Substitutions in a minibinder against a Burkholderiales NUDIX hydrolase

Target, a NUDIX hydrolase from Burkholderiales: MMDRKRTDLVGVDGCKGGWYAVRQDARTGAIETRICGSFAALLAWAPPPAIVAVDMPIGLSSTGYRACDAEARKLLKWPRSASVFPTPVRHTLEARDYQQACALNRVATGNGISQQAFNILRKIAEVDMALREEPRDASRVFEVHPELAFMQLQFEQEGGAAAGLVEGKAKAAGHAKRKALLAPVFGAALQTALDQRLARHVRKDDVLDAFAVLWSARRIATDSAVRLPAEDARDSARLPMVIRY

Starting binder: DEDDTIDEEFENDEQQMAFLKRRMSRFLRRLFAQGRLTPRQIRRARRRLKRILRRLFREVFPDNPDGNQGQFNFLLQDVDDVFDDLLAAARQ

Co-folded model of the target and the binder:
């Protein structure tokens, strides 16, 4: 008999159907995938995973921009730094439409928000609400950026100066590169997830991103992930504004 | 995913911002193809790229520059970061 802590790990990316999750059984390595309609349902996935890594902002500034976003961009460098967009400030969660979100963000930063950032505000709000309603979940849920995970994978497998992938994920070369970086880690499970995805709800990019985020969850579990920033930074709701990878 | 389908919805900010990013990438490829540059040439190229991007930003986002200004400011920071690296290398 072994006195063992639960250790399952989940990598999560947003998708058209809600939240695409890739769960690793820590004892066997077995991979299970699912689409959760809400972030709360994902957190309630029994038995509760020990670590949930998610590609979604956690912790929102009240004024200005998050330091973790600036540090992520500096590490990724051009062209991959373009994958880190300005995170909306906390007050924008109260916006009822795009123009109000821009006005609220302008008060806090001097600028509005992009339509792309506005389109994900509901998902940002889901994560924020879930972690504020159950503070114990905040200690097991971590923000990860997939392009930082891919940067680290490339560095560990190929060496050289660490920088974000040159290839964009929307192109065939970028898809092939990301898949090639993940394949030594996940083997057949990656191809199975790609083949079995529900295409109306989950894009190929979402699958690759979720696996990259899961890989960062492994590093969080072994205390080997990098923190951005290294110093603890918290928002007005006491949520950390930290990206790990 | 390659976009093999022609569905011309060029009204969203994402496509407009992608256009600016492609113009930056094209400028940089042409610059790197010129071979070794002096610090003066590098500084001049940075100014020219920023001028081009600012003009394109105004033309691409005539109705909603405010919503895209934050992301555009990040793009200009990317320009500065690239050119700072080039200047550091050239001064060696």
């Amino acid at each position: 008999m072994m006195d063992r802590k639960r250790t399952d790990l989940v990598g999560v990316d947003g998708c058209k159907g809600g939240w695409y999750a890739v769960r690793q059984d820590a004892r066997t390595g077995a991979i299970e995938t699912r689409i959760c309609g809400s972030f709360a349902a994902l957190l309630a996935w029994a038995p509760p995973p020990a670590i949930v890594a998610v590609d979604m902002p956690i912790g929102l500034s009240s004024t200005g921009y998050r330091a973790c976003d600036a540090e992520a961009r500096k590490l990724l460098k051009w062209p991959r730094s373009a994958s880190v967009f300005p995170t909306p400030v906390r007050h924008t969660l109260e916006a009822r439409d795009y123009q109000q979100a821009c006005a609220l963000n302008r008060v806090a930063t001097g600028n509005g928000i992009s339509q792309q950032a506005f389109n994900i505000l509901r998902k940002i709000a889901e994560v924020d609400m879930a972690l504020r309603e159950e503070p114990r979940d905040a200690s097991r849920v971590f923000e990860v950026h997939p392009e930082l995970a891919f940067m680290q994978l490339q560095f560990e497998q190929e060496g050289g100066a660490a920088a974000g992938l040159v290839e964009g994920k929307a192109k065939a070369a970028g898809h092939a590169k990301r898949k090639a970086l993940l394949a030594p880690v996940f083997g057949a499970a990656l191809q199975t997830a790609l083949d079995q995805r529900l295409a109306r709800h989950v894009r190929k990019d979402d699958v690759l991103d979720a696996f990259a985020v899961l890989w960062s969850a492994r590093r969080i579990a072994t205390d080997s992930a990098v923190r951005l920033p290294a110093e603890d930074a918290r928002d007005s709701a006491r949520l950390p504004m930290v990206i790990r990878y | 995913d390659e976009d093999d389908t022609i569905d011309e919805e060029f009204e969203n900010d994402e496509q407009q911002m992608a256009f600016l990013k492609r113009r930056m990438s094209r400028f940089l490829r042409r610059l790197f193809a010129q071979g070794r540059l002096t610090p003066r040439q590098i500084r001049r190229a940075r100014r020219r790229l920023k001028r081009i991007l600012r003009r394109l930003f105004r033309e691409v986002f005539p109705d909603n520059p405010d919503g895209n200004q934050g992301q555009f400011n990040f793009l200009l920071q990317d320009v500065d970061d690239v050119f700072d690296d080039l200047l550091a290398a050239a001064r060696q």

All structures and binding changes described here are computed predictions, not laboratory measurements.

1. The starting binder receives E14→N, K21→M, F74→K and Q77→E. In helix 1, E14 grazes target Q116 and K21 rests on target W78 and A82. In helix 3, F74 packs against target R73, F85 and P86, and Q77 hydrogen-bonds to that arginine. Predicted affinity falls sharply. The pose shifts, and although N14 bonds to target Q116, M21 loosens, K74 loses target F85 and E77 makes no lasting contact. Lysine probably replaces the aromatic ring poorly.

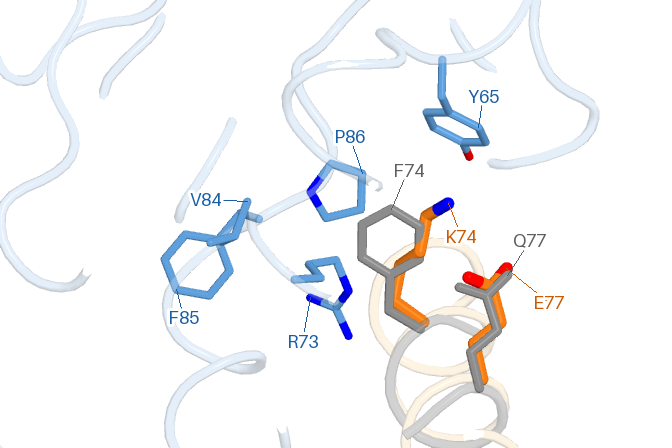
Binder F74→K and Q77→E near target R73, F85 and P86, with old side chains gray, new ones orange and target residues blue. Here and below, any dashes link polar atoms that lie close in one sampled model; some don't hold up in repeat predictions, and the text doesn't count them.

2. This mutant combines E2→H, G67→M, Q77→E and D78→E. Binder E2 is free, while G67 pairs backbones with target S114. Binder Q77 bonds to target R73, and D78 in helix 3 salt-bridges that arginine, packs on target W78 and hydrogen-bonds to target S81. The calculation strongly disfavors the mutant. No reliable pose emerges; bulk at 67 or extra length at 78 may disturb closely fitted polar contacts.

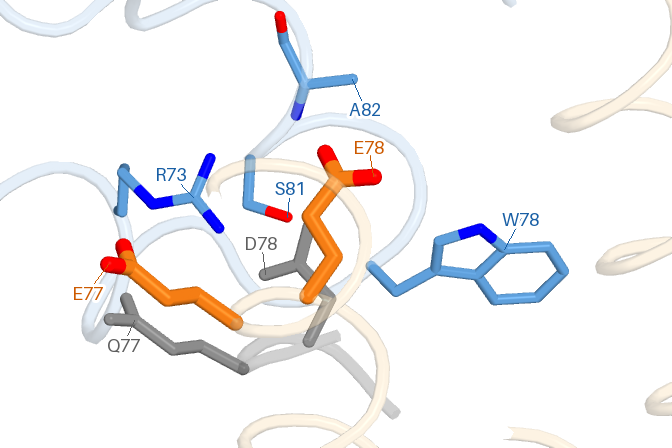
Binder D78→E and Q77→E beside target R73, W78 and S81.

3. E2→K, E14→L and Q77→R replace a free loop residue, a light contact with target Q116 and the hydrogen bond to target R73. The set is predicted to impair binding. The pose moves, K2 stays free, L14 only grazes the target and R77 finds no partner. A positive charge near target R73 may be unwelcome.

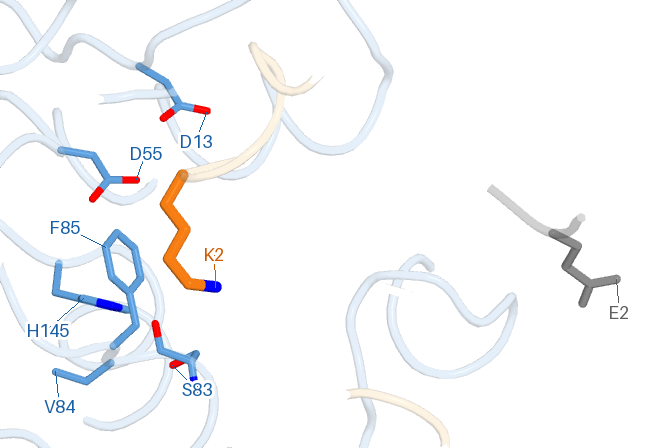
Binder E2→K, with the old binder laid onto the new pose and target D13, D55, F85 and H145 drawn.

4. The substitutions are E2→D, Q16→K, M17→R and F74→W. Of the old binder residues, only F74 holds the target, packing on R73, F85 and P86 and bonding to R73 through its backbone. Predicted affinity rises, and this mutant becomes the parent. W74 keeps those contacts and adds target Y65 and V84, R17 hydrogen-bonds to target Q116, and D2 and K16 remain free. The larger ring plausibly covers this mostly nonpolar patch better, though the new bond may share the credit.

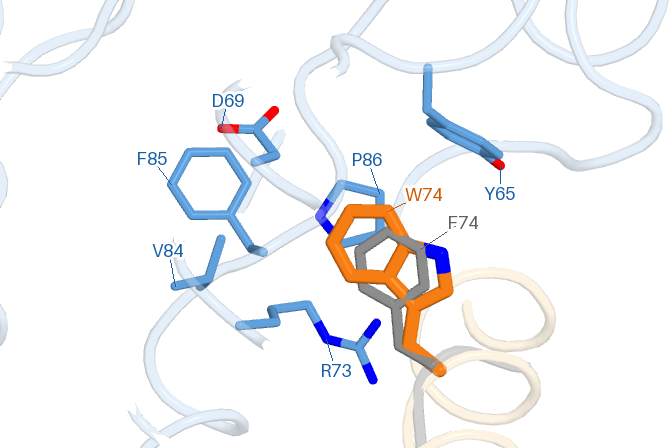
Binder F74→W among target Y65, R73, V84, F85 and P86.

5. The parent takes E14→V, D66→T, G67→L and V82→F. Binder D66, early in helix 3, salt-bridges target R106 and bonds to the backbone of target G112. Binder G67 pairs with target S114, V82 packs on target W78, and E14 brushes target Q116. The mutant is a far poorer predicted binder, with no dependable pose. Threonine cannot form the salt bridge, and leucine may crowd the backbone pairing.

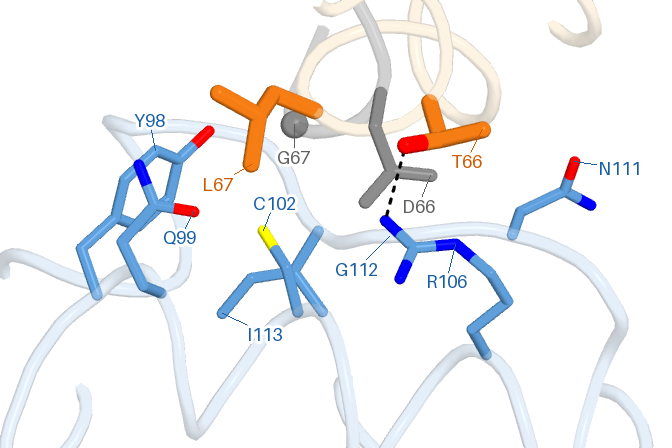
Binder G67→L and D66→T near target Y98, R106 and G112.

6. This mutant carries K21→R, L75→V, D78→I and D85→E. Binder K21, L75 and D78 all lie against target W78, D78 also binds target R73 and S81, and D85 lightly touches target K77. The combination is predicted to be highly deleterious. The complex is too uncertain to read, but isoleucine at 78 cannot supply the aspartate's polar bonds, a likely cost.

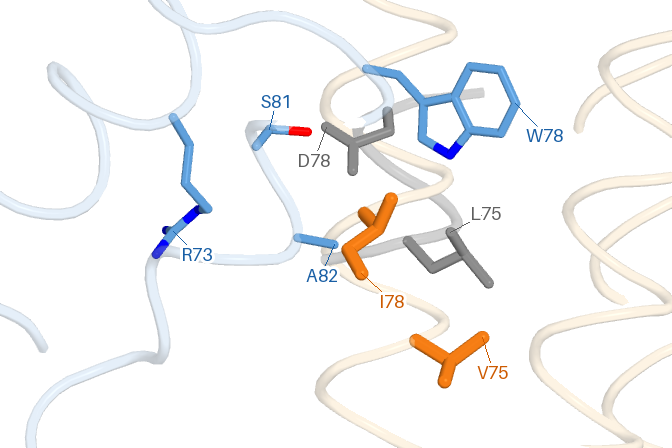
Binder D78→I and L75→V beside target R73, W78 and S81.

7. M24→N, Q71→N and Q77→A alter helices 1 and 3. Binder M24 packs on target W78, Q71 lies on target P86 and bonds to target S114, and Q77 bonds to target R73. Predicted affinity drops steeply. N24 still meets the tryptophan, but N71 makes only glancing contacts, A77 makes none, and binder N64 loses its bond to target Y98. The shorter side chains probably fall short of their partners.

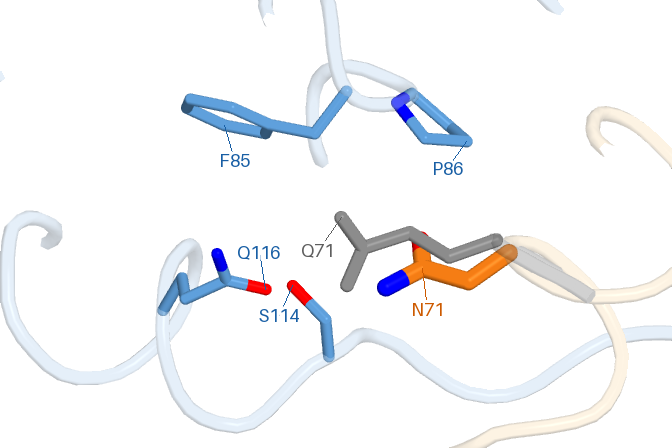
Binder Q71→N near target F85, P86, S114 and Q116.

8. The substitutions are E14→Q, M24→L, N64→D and Q77→Y. Binder E14 skims target Q116, M24 rests on target W78, and N64, in the loop before helix 3, hydrogen-bonds to target Y98, as Q77 does to target R73. Together they are predicted to impair binding severely. L24 keeps its packing, but Q14, D64 and Y77 are disengaged, and binder D66 loses a bond to target G112. The missing hydrogen bonds are the likeliest cause.

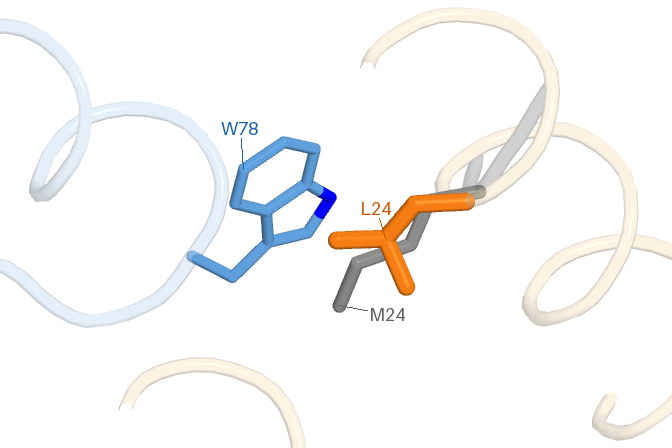
Binder M24→L against target W78.

9. E14→K, G67→T and D78→T change the slight contact with target Q116, the backbone pairing with target S114, and the aspartate held by target R73, W78 and S81. The calculation weighs heavily against this mutant and cannot place it reliably. Threonine lacks the charge at 78, and its branched side chain may not fit at 67.

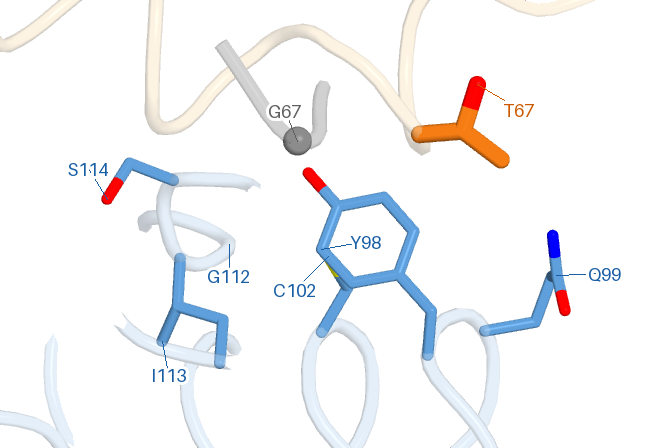
Binder G67→T near target Y98, G112, I113 and S114.

10. Here the parent receives E14→Q, K21→N, L28→F and D78→E. Binder E14 grazes target Q116, K21 packs on target W78 and A82, L28 brushes that tryptophan, and D78 links target R73 and S81. A large fall in affinity is predicted, and the pose is unresolved. Glutamate keeps the charge at 78, so length may matter there, although the helix 1 substitutions could also be responsible.

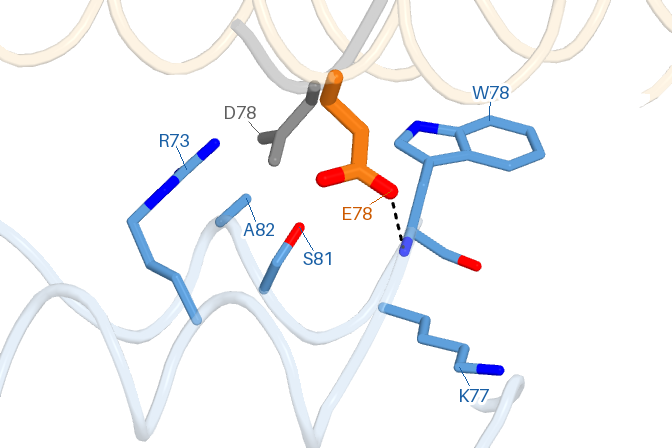
Binder D78→E among target R73, K77, W78 and S81.

11. This mutant has E14→D, R17→A and L75→W. Binder E14 skims target Q116, R17 hydrogen-bonds to it, and L75 packs on target W78. It is a poorer predicted binder than the parent. D14 still skims the glutamine and W75 reaches target A82 as well as W78, but A17 loses contact. The lost bond or an oversized ring may outweigh the added packing.

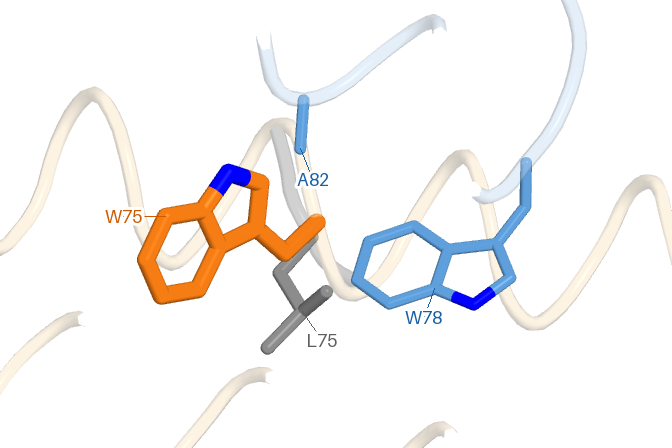
Binder L75→W beside target W78 and A82.

12. L75→I, Q77→M and D78→R all lie in helix 3. Binder L75 and D78 pack on target W78, Q77 and D78 bind target R73, and D78 also bonds to target S81. The set is predicted to be strongly deleterious. No trustworthy pose results; an arginine at 78 would be expected to repel target R73.

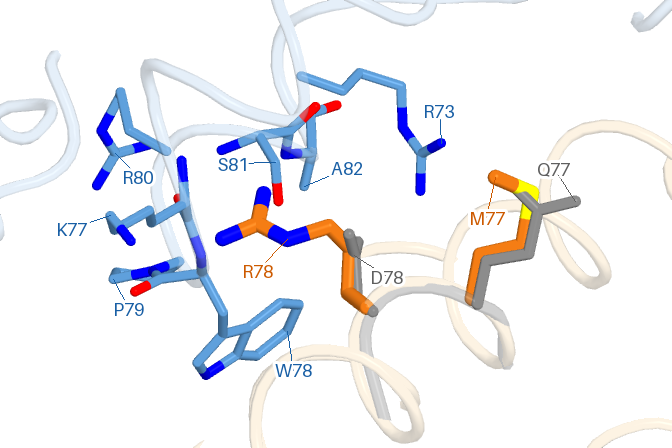
Binder D78→R and Q77→M, with the mutant laid onto the parent's pose near target R73, W78 and S81.

13. The substitutions are K21→R, R23→K and P62→K. Binder K21 packs on target W78 and A82, whereas R23 in helix 1 and P62 in the loop have no steady partner. The mutant is favored by the calculation and becomes the parent. R21 packs on the tryptophan alone, and both lysines stay free, so the contacts do not explain the gain. K21→R also appeared in mutant 6, whose trouble therefore probably lay elsewhere.

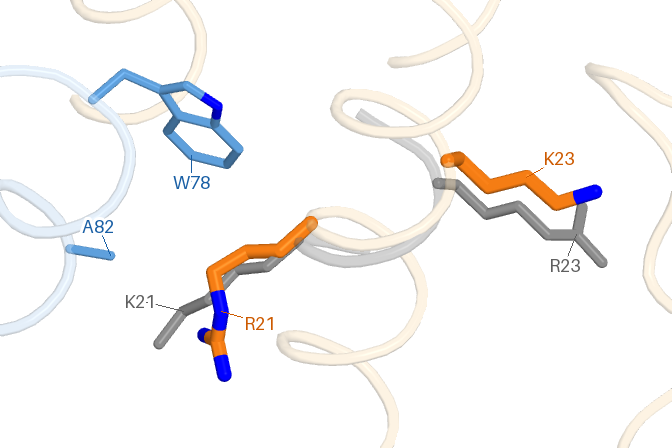
Binder K21→R and R23→K, with target W78 and A82 drawn.

14. The parent takes E14→D, L28→Y, D66→E and N73→G. Binder E14, L28 and N73 lightly touch target Q116, W78 and N111, respectively, and D66 binds target R106 and G112. Predicted affinity falls greatly. E66 keeps the salt bridge and backbone pairing but loses the other bond to target G112. Y28 packs on target W78 as binder D78 comes off it, and G73 loses contact. Aspartate may fit position 66 more exactly, and glycine may loosen helix 3.

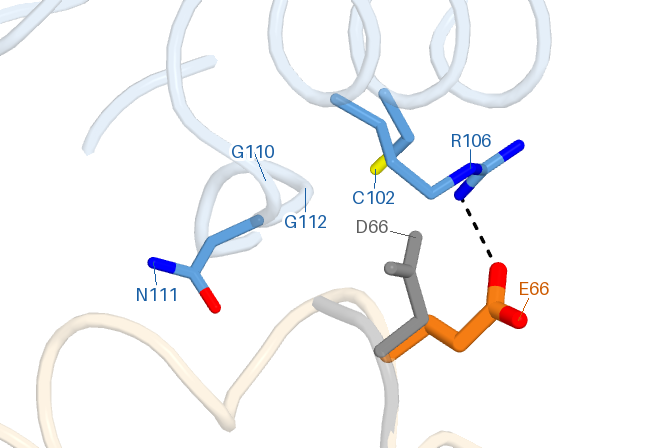
Binder D66→E near target R106, N111 and G112.

15. N64→L, L75→W and D85→E replace the binder residues that bond to target Y98, pack on target W78 and salt-bridge target K77. The mutant is strongly disfavored by the calculation. E85 retains the salt bridge, but L64 is disengaged, and both W75 and binder V82 lose their packing on the target tryptophan. Leucine cannot replace the hydrogen bond, and the large ring at 75 may be hard to accommodate.

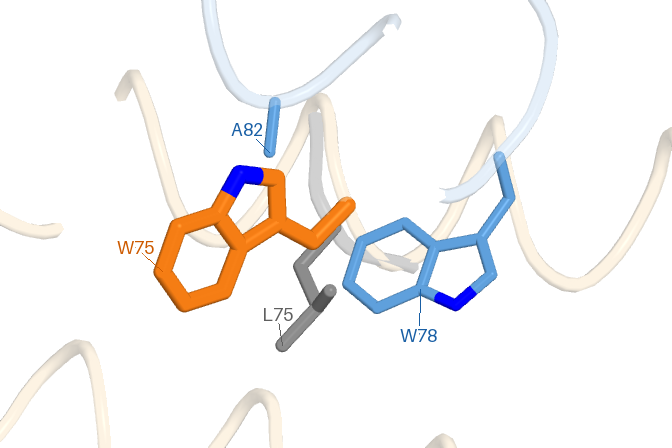
Binder L75→W near target W78 and A82.

16. This mutant combines L28→R, Q71→H, N73→M and D78→E. Binder L28 and N73 graze target W78 and N111, Q71 rests on target P86, and D78 engages target R73, W78 and S81. It is a much poorer predicted binder, lacking a credible pose. The same happens with every replacement of D78, which suggests a tight requirement, though none is tested alone.

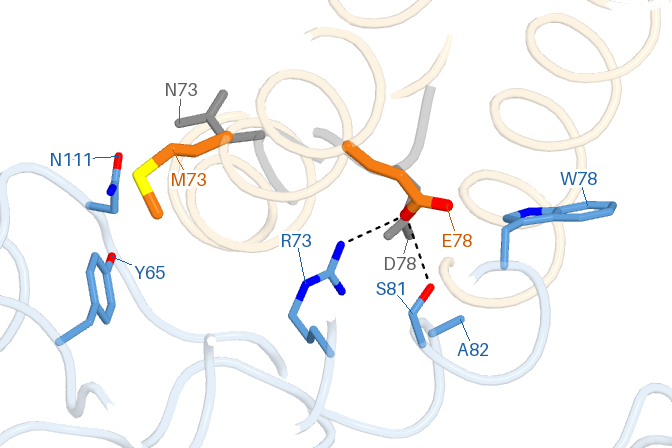
Binder D78→E and N73→M, with target R73, W78, S81 and N111 drawn.

17. The substitutions are R21→P, N64→R and Q69→S. Binder R21 packs on target W78, N64 bonds to target Y98, and Q69 lies against target N111. These are predicted to impair binding markedly. P21 still packs, R64 rests on target Y98 and bonds to target Q115, and S69 bonds to target N111, while binder D81 loses its salt bridge to target K74. The new bonds evidently do not compensate, and proline may distort helix 1.

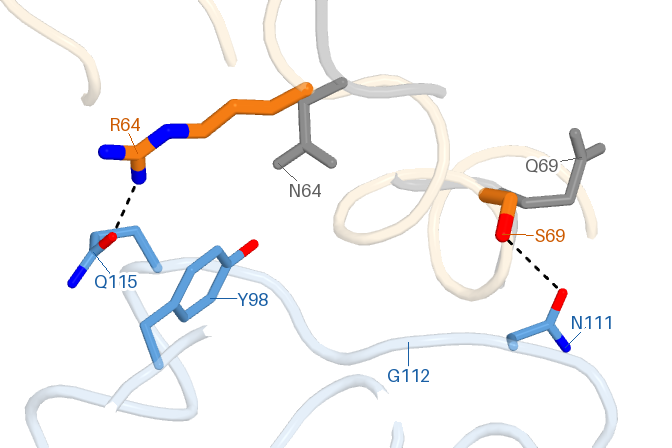
Binder N64→R and Q69→S near target Y98, N111 and Q115.

The best design is mutant 13, a far better predicted binder than the start, with a confidently modelled interface. It carries E2→D, Q16→K, M17→R, K21→R, R23→K, P62→K and F74→W.

Final binder: DDDDTIDEEFENDEQKRAFLRRKMSRFLRRLFAQGRLTPRQIRRARRRLKRILRRLFREVFKDNPDGNQGQFNWLLQDVDDVFDDLLAAARQ

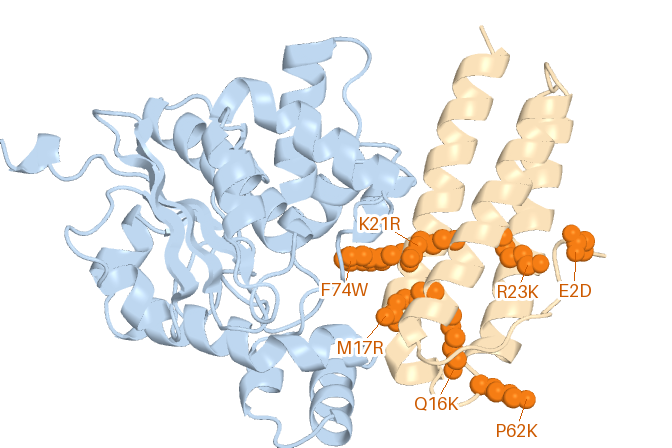
The whole final complex, with the target pale blue, the binder pale orange and side chains that differ from the start as orange spheres.

The predictions favor an interface carried mainly by binder helix 3, although every preference is inferred from grouped substitutions. Position 74 suits a large aromatic, with tryptophan covering target Y65, R73, V84, F85 and P86. Acidic residues face the target's positive charges: binder D66 meets target R106, D78 meets target R73, D81 meets target K74, and D85 meets target K77. Binder N64 and G67 supply hydrogen bonds to target Y98 and S114, while Q69 and Q71 pack on target N111 and P86. Binder R21, M24, L75 and V82 surround target W78, and R17 reaches target Q116.

The calculations argue against any side chain at binder position 67, replacing D66 or D78 even with glutamate, exchanging N64 or L75, and lysine at 74 or proline at 21. They also favor keeping binder Q77, since every mutant replacing it is a poorer predicted binder, although its bond to target R73 is not evident in the final model.